Q: The target is a CFEM domain-containing extracellular membrane protein from the Fusarium oxysporum species complex, and the binder is a nanobody.

Target: MQFLSLLVLLAPVASSCGDNTYRCKNPDKSTAEEQAVTTKICSSLGNGYCYCNHRAEWFCDTFGEDINKFKRSCEDQGENWYWVDC

Starting nanobody: EVQLVESGGGQVETGGSLRLSCQASGSISSVLLFAWFRQRPGKEREFVATIAVDTDITTYGSSVKGRFTISRDNAKSTVYLQMNSLKPEDTAVYYCYALLTLGQSWGQGTQVTVSS

Predicted starting complex, target first:
């Protein structure tokens, strides 16, 4: 059982998103508005984007201190804003 | 609002290289990122590479990382995909893509065929 390295090799080849990739979500907002918020925060951190195949949505590729900065920035947009991972 | 036209596809032997081009026109100032996707025979369309317009930060799909390079020439409004060390499994229709502030745009696709 080597195991998880095999699982890593089987990680979705079609997905650009790896660990620590996030998107802002709000059930009361359109996908376009969620995308605009995600893009604004991601660009302000200077981070790149990845495409999450199983969600068919663009995510912010974060690492280090930017992980928590991104998450807090999503929540700070107001009521019902949260984040999801790919 | 944004039109994307790919070129540079064709047939190449395993281990070879090709460079795809995507010329963008229209409301280009609204583009947040450019990307390449591909559709292999019998498979769903899959992500290949992306470049963010404001930062030029790039990200790649795991099957192409280290072999493919996305780049752009802002003065020519052109996005490139340099494909090296090509394999038969890279055979696909390659699509240029742009994410806009309001919506998205797709090119018509260009065929890449990698022969053994």
């Amino acid at each position: 059982m080597q195991f998880l390295s095999l699982l890593v090799l089987l990680a979705p080849v079609a997905s650009s998103c790896g660990d620590n990739t996030y998107r802002c979500k709000n059930p009361d907002k359109s996908t376009a508005e969620e995308q605009a918020v995600t893009t604004k925060i991601c660009s302000s951190l200077g981070n790149g984007y990845c495409y999450c195949n199983h969600r068919a949505e663009w995510f912010c590729d974060t690492f280090g201190e930017d992980i928590n900065k991104f998450k807090r920035s999503c929540e700070d947009q107001g009521e019902n804003w949260y984040w999801v991972d790919c | 609002e944004v039109q994307l036209v790919e070129s540079g596809g064709g047939q190449v032997e395993t281990g070879g290289s090709l460079r795809l081009s995507c010329q963008a026109s229209g409301s280009i100032s609204s583009v947040l990122l450019f990307a390449w996707f591909r559709q292999r025979p019998g498979k769903e369309r899959e992500f290949v590479a992306t470049i963010a317009v404001d930062t030029d930060i790039t990200t790649y799909g795991s099957s192409v990382k280290g072999r493919f390079t996305i780049s752009r020439d802002n003065a020519k409004s052109t996005v490139y995909l340099q494909m090296n060390s090509l394999k038969p499994e890279d055979t696909a229709v390659y699509y240029c893509y742009a994410l806009l502030t309001l919506g998205q745009s797709w090119g018509q696709g260009t065929q890449v065929t990698v022969s053994s």

How does this design sit?

A: All structures and binding effects here are model predictions, not laboratory measurements. Numbering runs sequentially along each chain. The nanobody surrounds W58, a tryptophan on a target strand, with L33 and A35 from CDR1, framework F37, T50 from CDR2, and Y97 and L99 from CDR3. Y97 also hydrogen-bonds to it. Binder L33 reaches target Y49, F37 and F47 meet target Y51, and L99 meets target Q35.

Q: What does T50V/I57V do in CDR2? T50 rests against target W58, while I57 has no lasting contact.

A: Predicted affinity rises, and this becomes the running best. The nanobody resettles, with V50 still against W58 and V57 meeting target G48. Replacing a hydroxyl with a methyl may suit the tryptophan ring, though either substitution could be responsible.

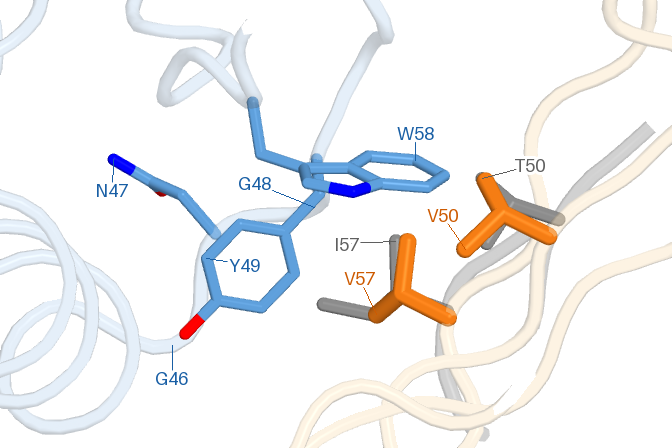
T50V/I57V near target G48, Y49 and W58, with old side chains gray, new ones orange and target residues blue. In every panel, a dashed line is a polar contact in that particular model; the discussion ignores those that don't recur across predictions.

Q: And V50I/T55P? V50 contacts target W58, and T55, also in CDR2, grazes target S43 and G46.

A: This design is far less likely to bind, by the model, and both substitutions are dropped. No reliable placement emerges. Isoleucine might crowd W58, or proline might distort the loop.

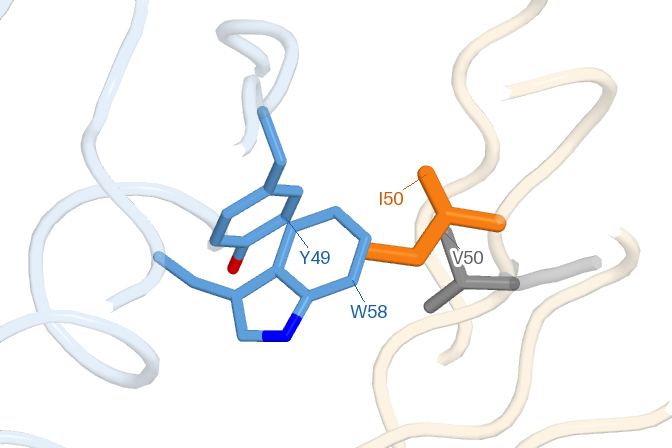
V50I with target Y49 and W58.

Q: How about V31I/A52D/D54N? In CDR1, V31 has no regular partner. In CDR2, A52 lies against target Y49 and D54 brushes target S43.

A: Predicted affinity is much higher, so all three are carried forward. D52 keeps the Y49 contact and hydrogen-bonds to both S43 and Y49, while I31 and N54 engage no more than their predecessors. Binder L32 and L33 gain target A36 and T39, respectively, although F47 loses target S16 and V57 loosens from G48. A carboxylate accepting bonds from two hydroxyls is a plausible reason, but this design doesn't isolate it.

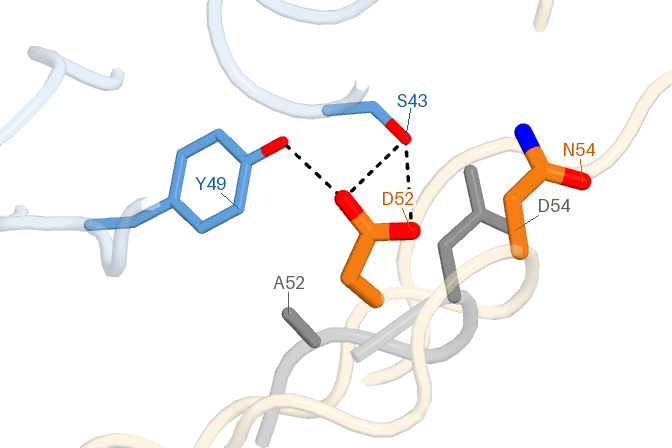
A52D and D54N with target S43 and Y49.

Q: What happens with L33F/V50T/D52A? L33 touches target T39, Y49 and W58, V50 touches W58, and D52 bonds to S43 and Y49.

A: Predicted affinity falls sharply. F33 misses T39, A52 only skims Y49, and the nanobody moves, loosening L32, T55 and L99 from the target. T50 adds a hydrogen bond to the Y49 backbone, which apparently cannot offset those losses.

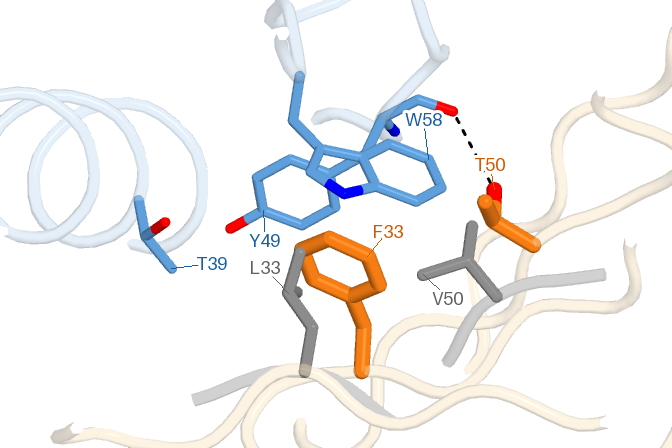
L33F and V50T with target T39, Y49 and W58.

Q: And L33F alone, replacing the leucine amid target T39, Y49 and W58?

A: It is predicted to be very harmful. F33 keeps both aromatic neighbours but loses T39. Binder V50 gains Y49, yet L32 leaves target A36, T55 leaves S43 and L99 leaves W58. The ring is probably too bulky here and displaces the surrounding interface.

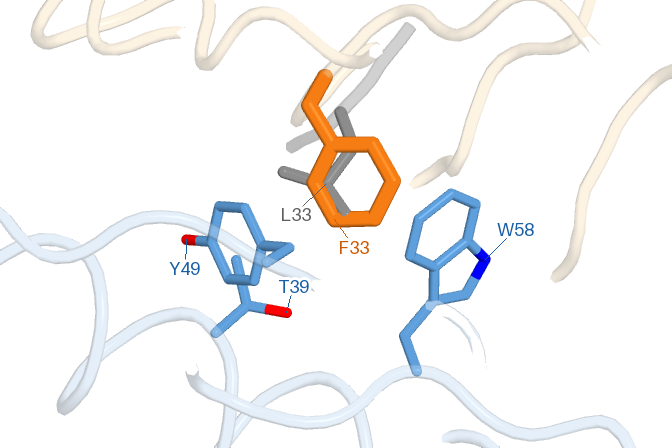
L33F with target T39, Y49 and W58.

Q: What about D52A/V57I? D52 bonds to target S43 and Y49, and V57 skirts the target loop from G46 to G48.

A: The design is expected to be a much weaker binder. A52 and I57 only graze Y49 and G48, respectively, and binder L32, L33 and T55 lose their contacts with the target helix. Alanine cannot make the aspartate's hydrogen bonds, which is the likelier cause.

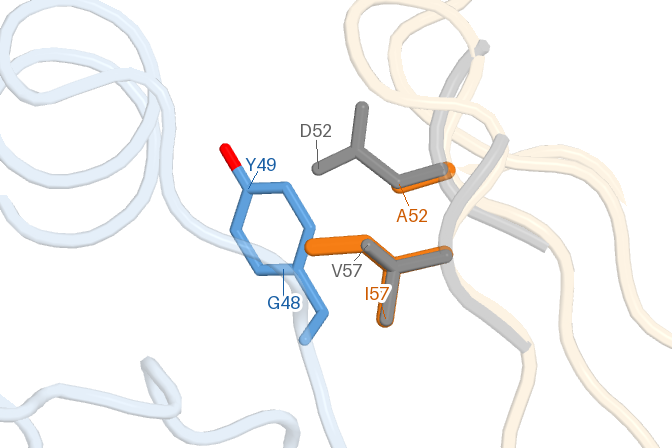
D52A/V57I near target G48 and Y49, with the old binder laid onto the new pose.

Q: In CDR3, L102 makes only glancing contact with target A32. How does L102T fare?

A: Predicted affinity is higher, and T102 joins the running best. It touches A32 just as lightly, so the contacts don't explain the gain. A smaller, polar side chain may suit the edge of the interface.

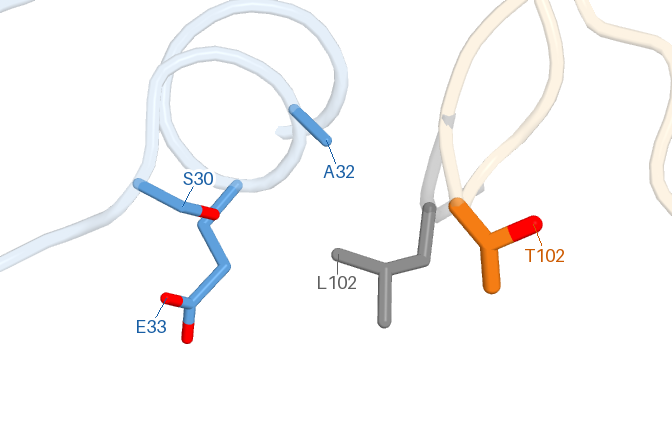
L102T with target S30, A32 and E33.

Q: And T102I, at that same light contact with target A32?

A: Predicted affinity falls, so threonine stays. I102 has no consistent target contact. Both leucine and isoleucine trail threonine, suggesting that a hydrophobic side chain has little to bury itself against here.

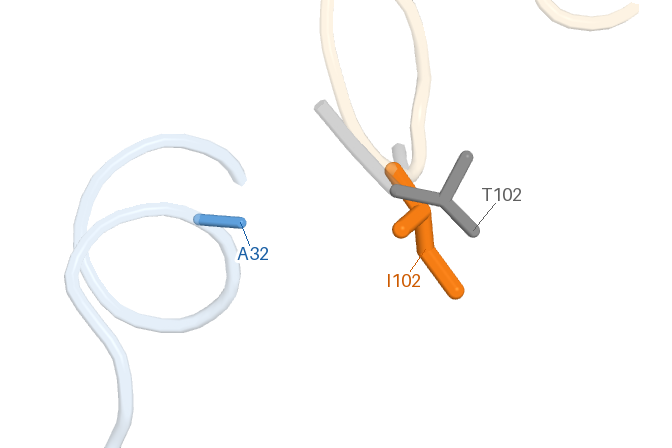
T102I with target A32.

Q: What does D52G/Y97R do? D52 bonds to target S43 and Y49, while Y97 lies against target W58 and bonds to it.

A: The pair is predicted to be strongly harmful. G52 hardly reaches Y49, and R97 touches W58 without the bond. Binder F47, T55 and V57 pick up target S16, G46 and G48, but L32 loses A36 and L33 loses T39. Those new contacts seem a poor replacement for the hydrogen bonds.

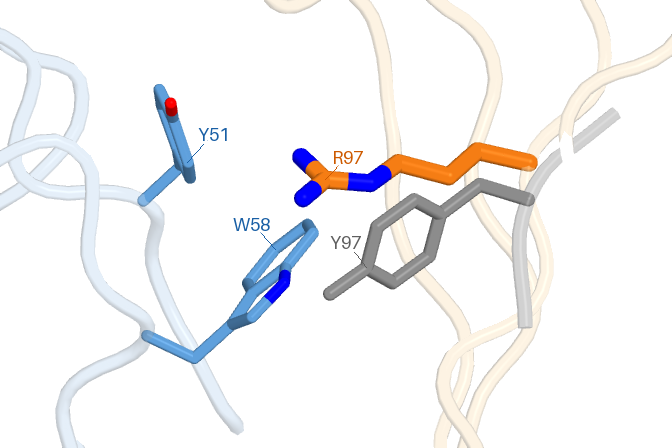
Y97R with target Y51 and W58.

Q: How about L32D/D52N? L32, in CDR1, sits against A36 and T39 on the target helix, and D52 bonds to target S43 and Y49.

A: Predicted affinity is far lower. D32 hydrogen-bonds to T39 but gives up A36, and N52 touches Y49 with neither of the aspartate's bonds. Binder L33, T55 and T59 lose contacts too. A charge may fit the helix face poorly, but the two effects are mixed.

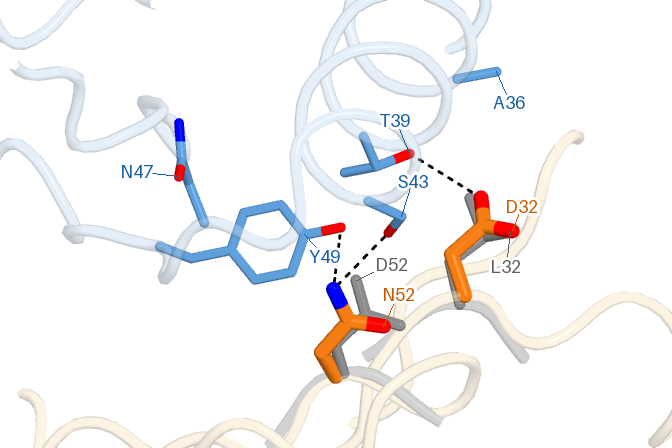
L32D/D52N with target A36, T39, S43 and Y49.

Q: Then D52N by itself, replacing the partner of target S43 and Y49?

A: By the model, it is much less likely to bind. The nanobody shifts, leaving N52 only brushing G48 and Y49. Binder L32 loses target A36, L33 loses T39 and F47 loses W58. Asparagine is almost the same size as aspartate, so the charge and two accepting oxygens probably matter.

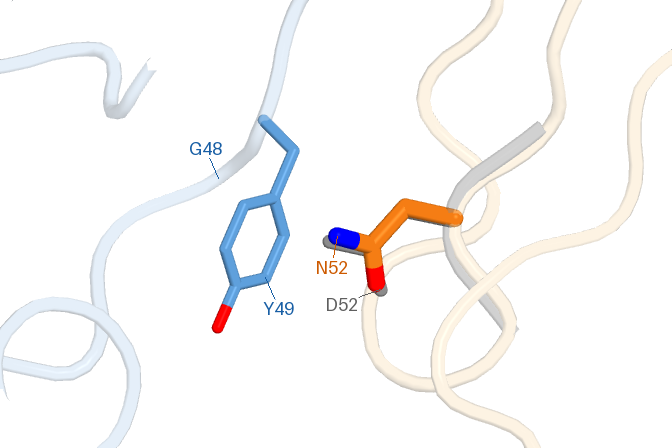
D52N near target G48 and Y49, with the old binder laid onto the new pose.

Q: What of L32I, where the leucine spans target A36 and T39?

A: The result is expected to be a weaker binder. I32 keeps T39 but not A36, and binder L33 loses T39. Isoleucine branches closer to the backbone, which may fit this helix less well.

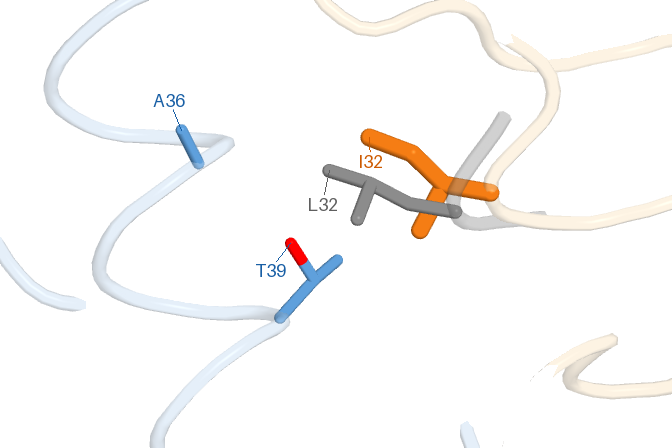
L32I with target A36 and T39.

Q: And L33G/D52E/T102Y? L33 contacts target T39, Y49 and W58, D52 bonds to S43 and Y49, and T102 grazes A32.

A: Predicted affinity falls steeply, and the model cannot place the nanobody with confidence. Glycine removes a central hydrophobic side chain, glutamate may overreach, and tyrosine adds bulk, but their shares are unknown.

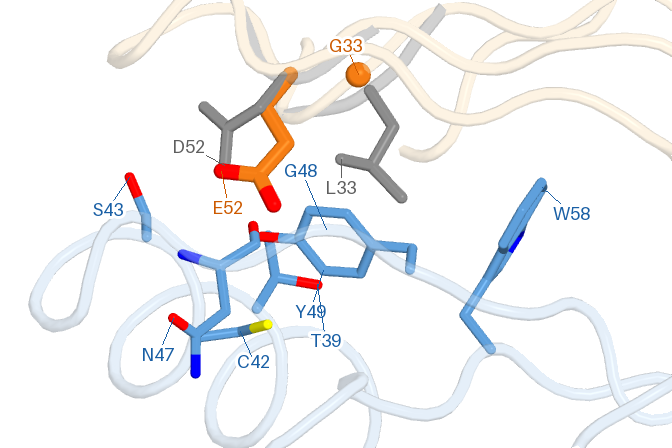
L33G and D52E near target T39, S43, Y49 and W58, with the variant laid onto the earlier design's pose.

Q: How does L32I/V53A/Q104T compare? L32 meets target A36 and T39, while V53 in CDR2 and Q104 in CDR3 have no stable contacts.

A: Predicted affinity is lower. I32 again reaches only T39, and A53 and T104 stay clear of the target. L32I is unfavorable alone, so it could account for the decline.

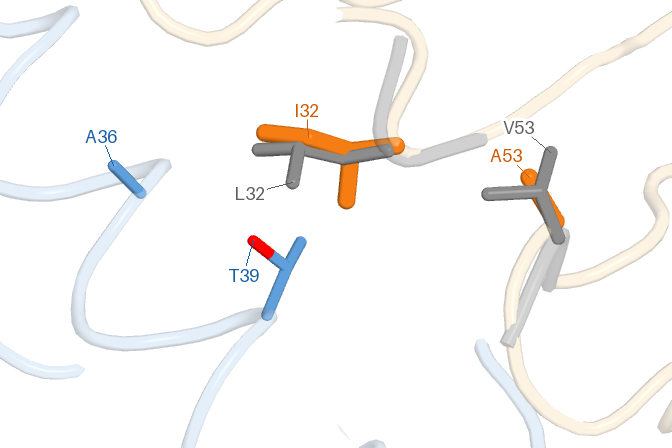
L32I and V53A with target A36 and T39.

Q: What about L33R/D52N/G103S? L33 sits among target T39, Y49 and W58, D52 bonds to S43 and Y49, and G103 in CDR3 skims A32.

A: The model makes binding far less likely and finds no dependable arrangement. D52N is already costly alone, and arginine puts a long, charged side chain into a largely hydrophobic site. The effect of G103S can't be separated out.

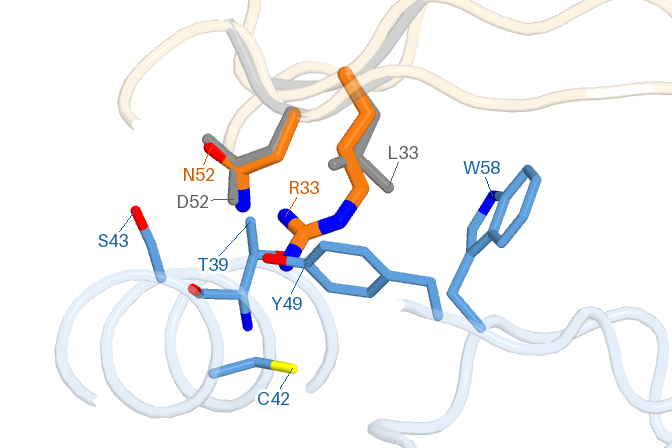
L33R and D52N near target T39, S43, Y49 and W58, with the variant laid onto the earlier design's pose.

Q: And D52Y/Y97I/T102W? D52 bonds to target S43 and Y49, Y97 bonds to W58, and T102 lightly meets A32.

A: Together they are predicted to be very harmful. The nanobody docks differently: Y52 lies against target G48 and bonds to the Y49 backbone, I97 touches W58 without bonding, and W102 grazes A32, Q35 and A36. The larger rings may be incompatible with the earlier fit.

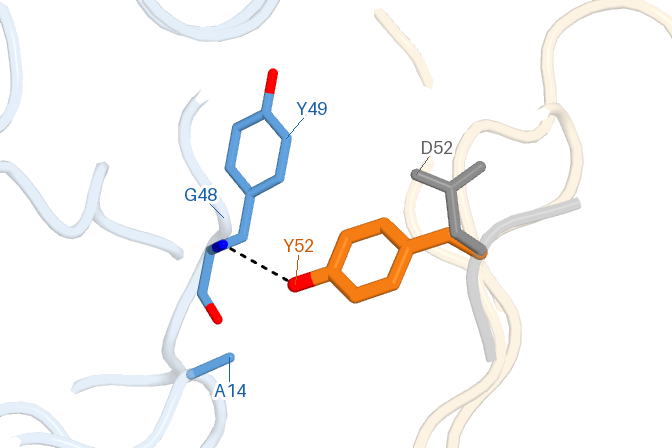
D52Y near target A14, G48 and Y49, with the old binder laid onto the new pose.

Q: What does Y97F/L99G do? Y97 touches and bonds to target W58, and L99 contacts Q35 and W58.

A: Predicted affinity drops a long way. F97 stays against W58 but lacks the bonding hydroxyl, and G99 no longer holds the target. Either loss could weaken the enclosure around the tryptophan.

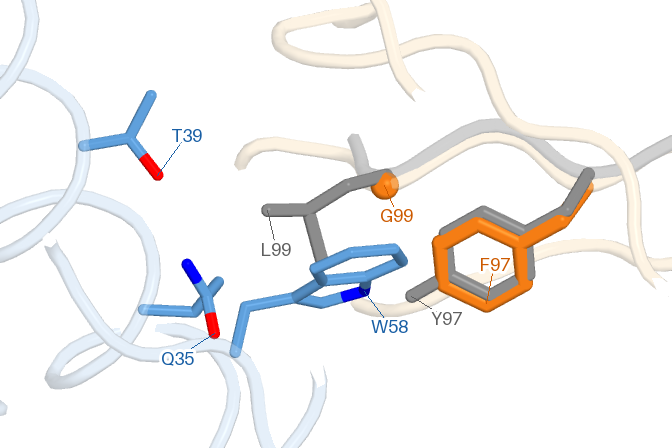
Y97F/L99G with target Q35, T39 and W58.

Q: How about T59L/T102I? T59, in CDR2, rests against target Y49 and bonds to its backbone, while T102 brushes A32.

A: This is expected to be a far weaker binder, with no trustworthy placement. T102I alone costs less, so T59L probably adds damage, perhaps by crowding the target strand and disrupting the hydrogen bond.

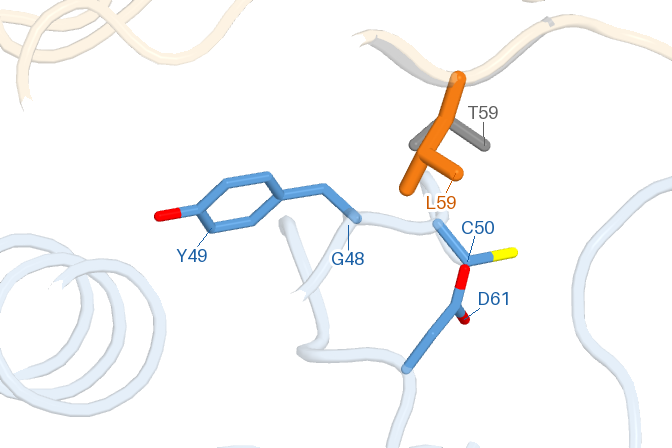
T59L near target G48, Y49, C50 and D61, with the variant laid onto the earlier design's pose.

Q: Which design is best overall?

A: The one carrying V31I/T50V/A52D/D54N/I57V/L102T. Its predicted affinity is much higher than the starting design's, and its interface is modelled with confidence.

Final nanobody: EVQLVESGGGQVETGGSLRLSCQASGSISSILLFAWFRQRPGKEREFVAVIDVNTDVTTYGSSVKGRFTISRDNAKSTVYLQMNSLKPEDTAVYYCYALLTTGQSWGQGTQVTVSS

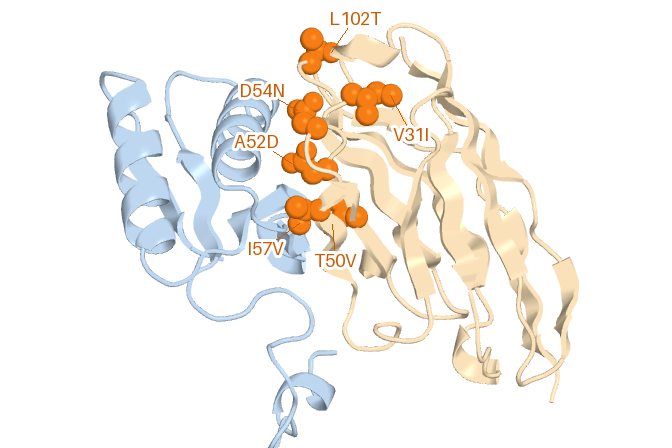
The whole final complex, with the target pale blue, the binder pale orange and side chains that differ from the start as orange spheres.

Q: What does this target want from a binder?

A: The predictions favor a hydrophobic cradle for target W58, made from binder L33, A35, F37, F47, V50, Y97 and L99, with the two phenylalanines also covering target Y51 and Y97 supplying a hydrogen bond. They favor aspartate at binder position 52, bonding to target S43 and Y49, and leucines at 32 and 33 against the target helix at A36 and T39. Small, polar threonine suits binder position 102, and probably 59, beside the Y49 backbone.

They argue against replacing D52, even with asparagine, against phenylalanine at 33, and against isoleucine at 32 or 102. Changes to binder Y97, L99 and T59 also look risky, though the evidence comes only from combined substitutions.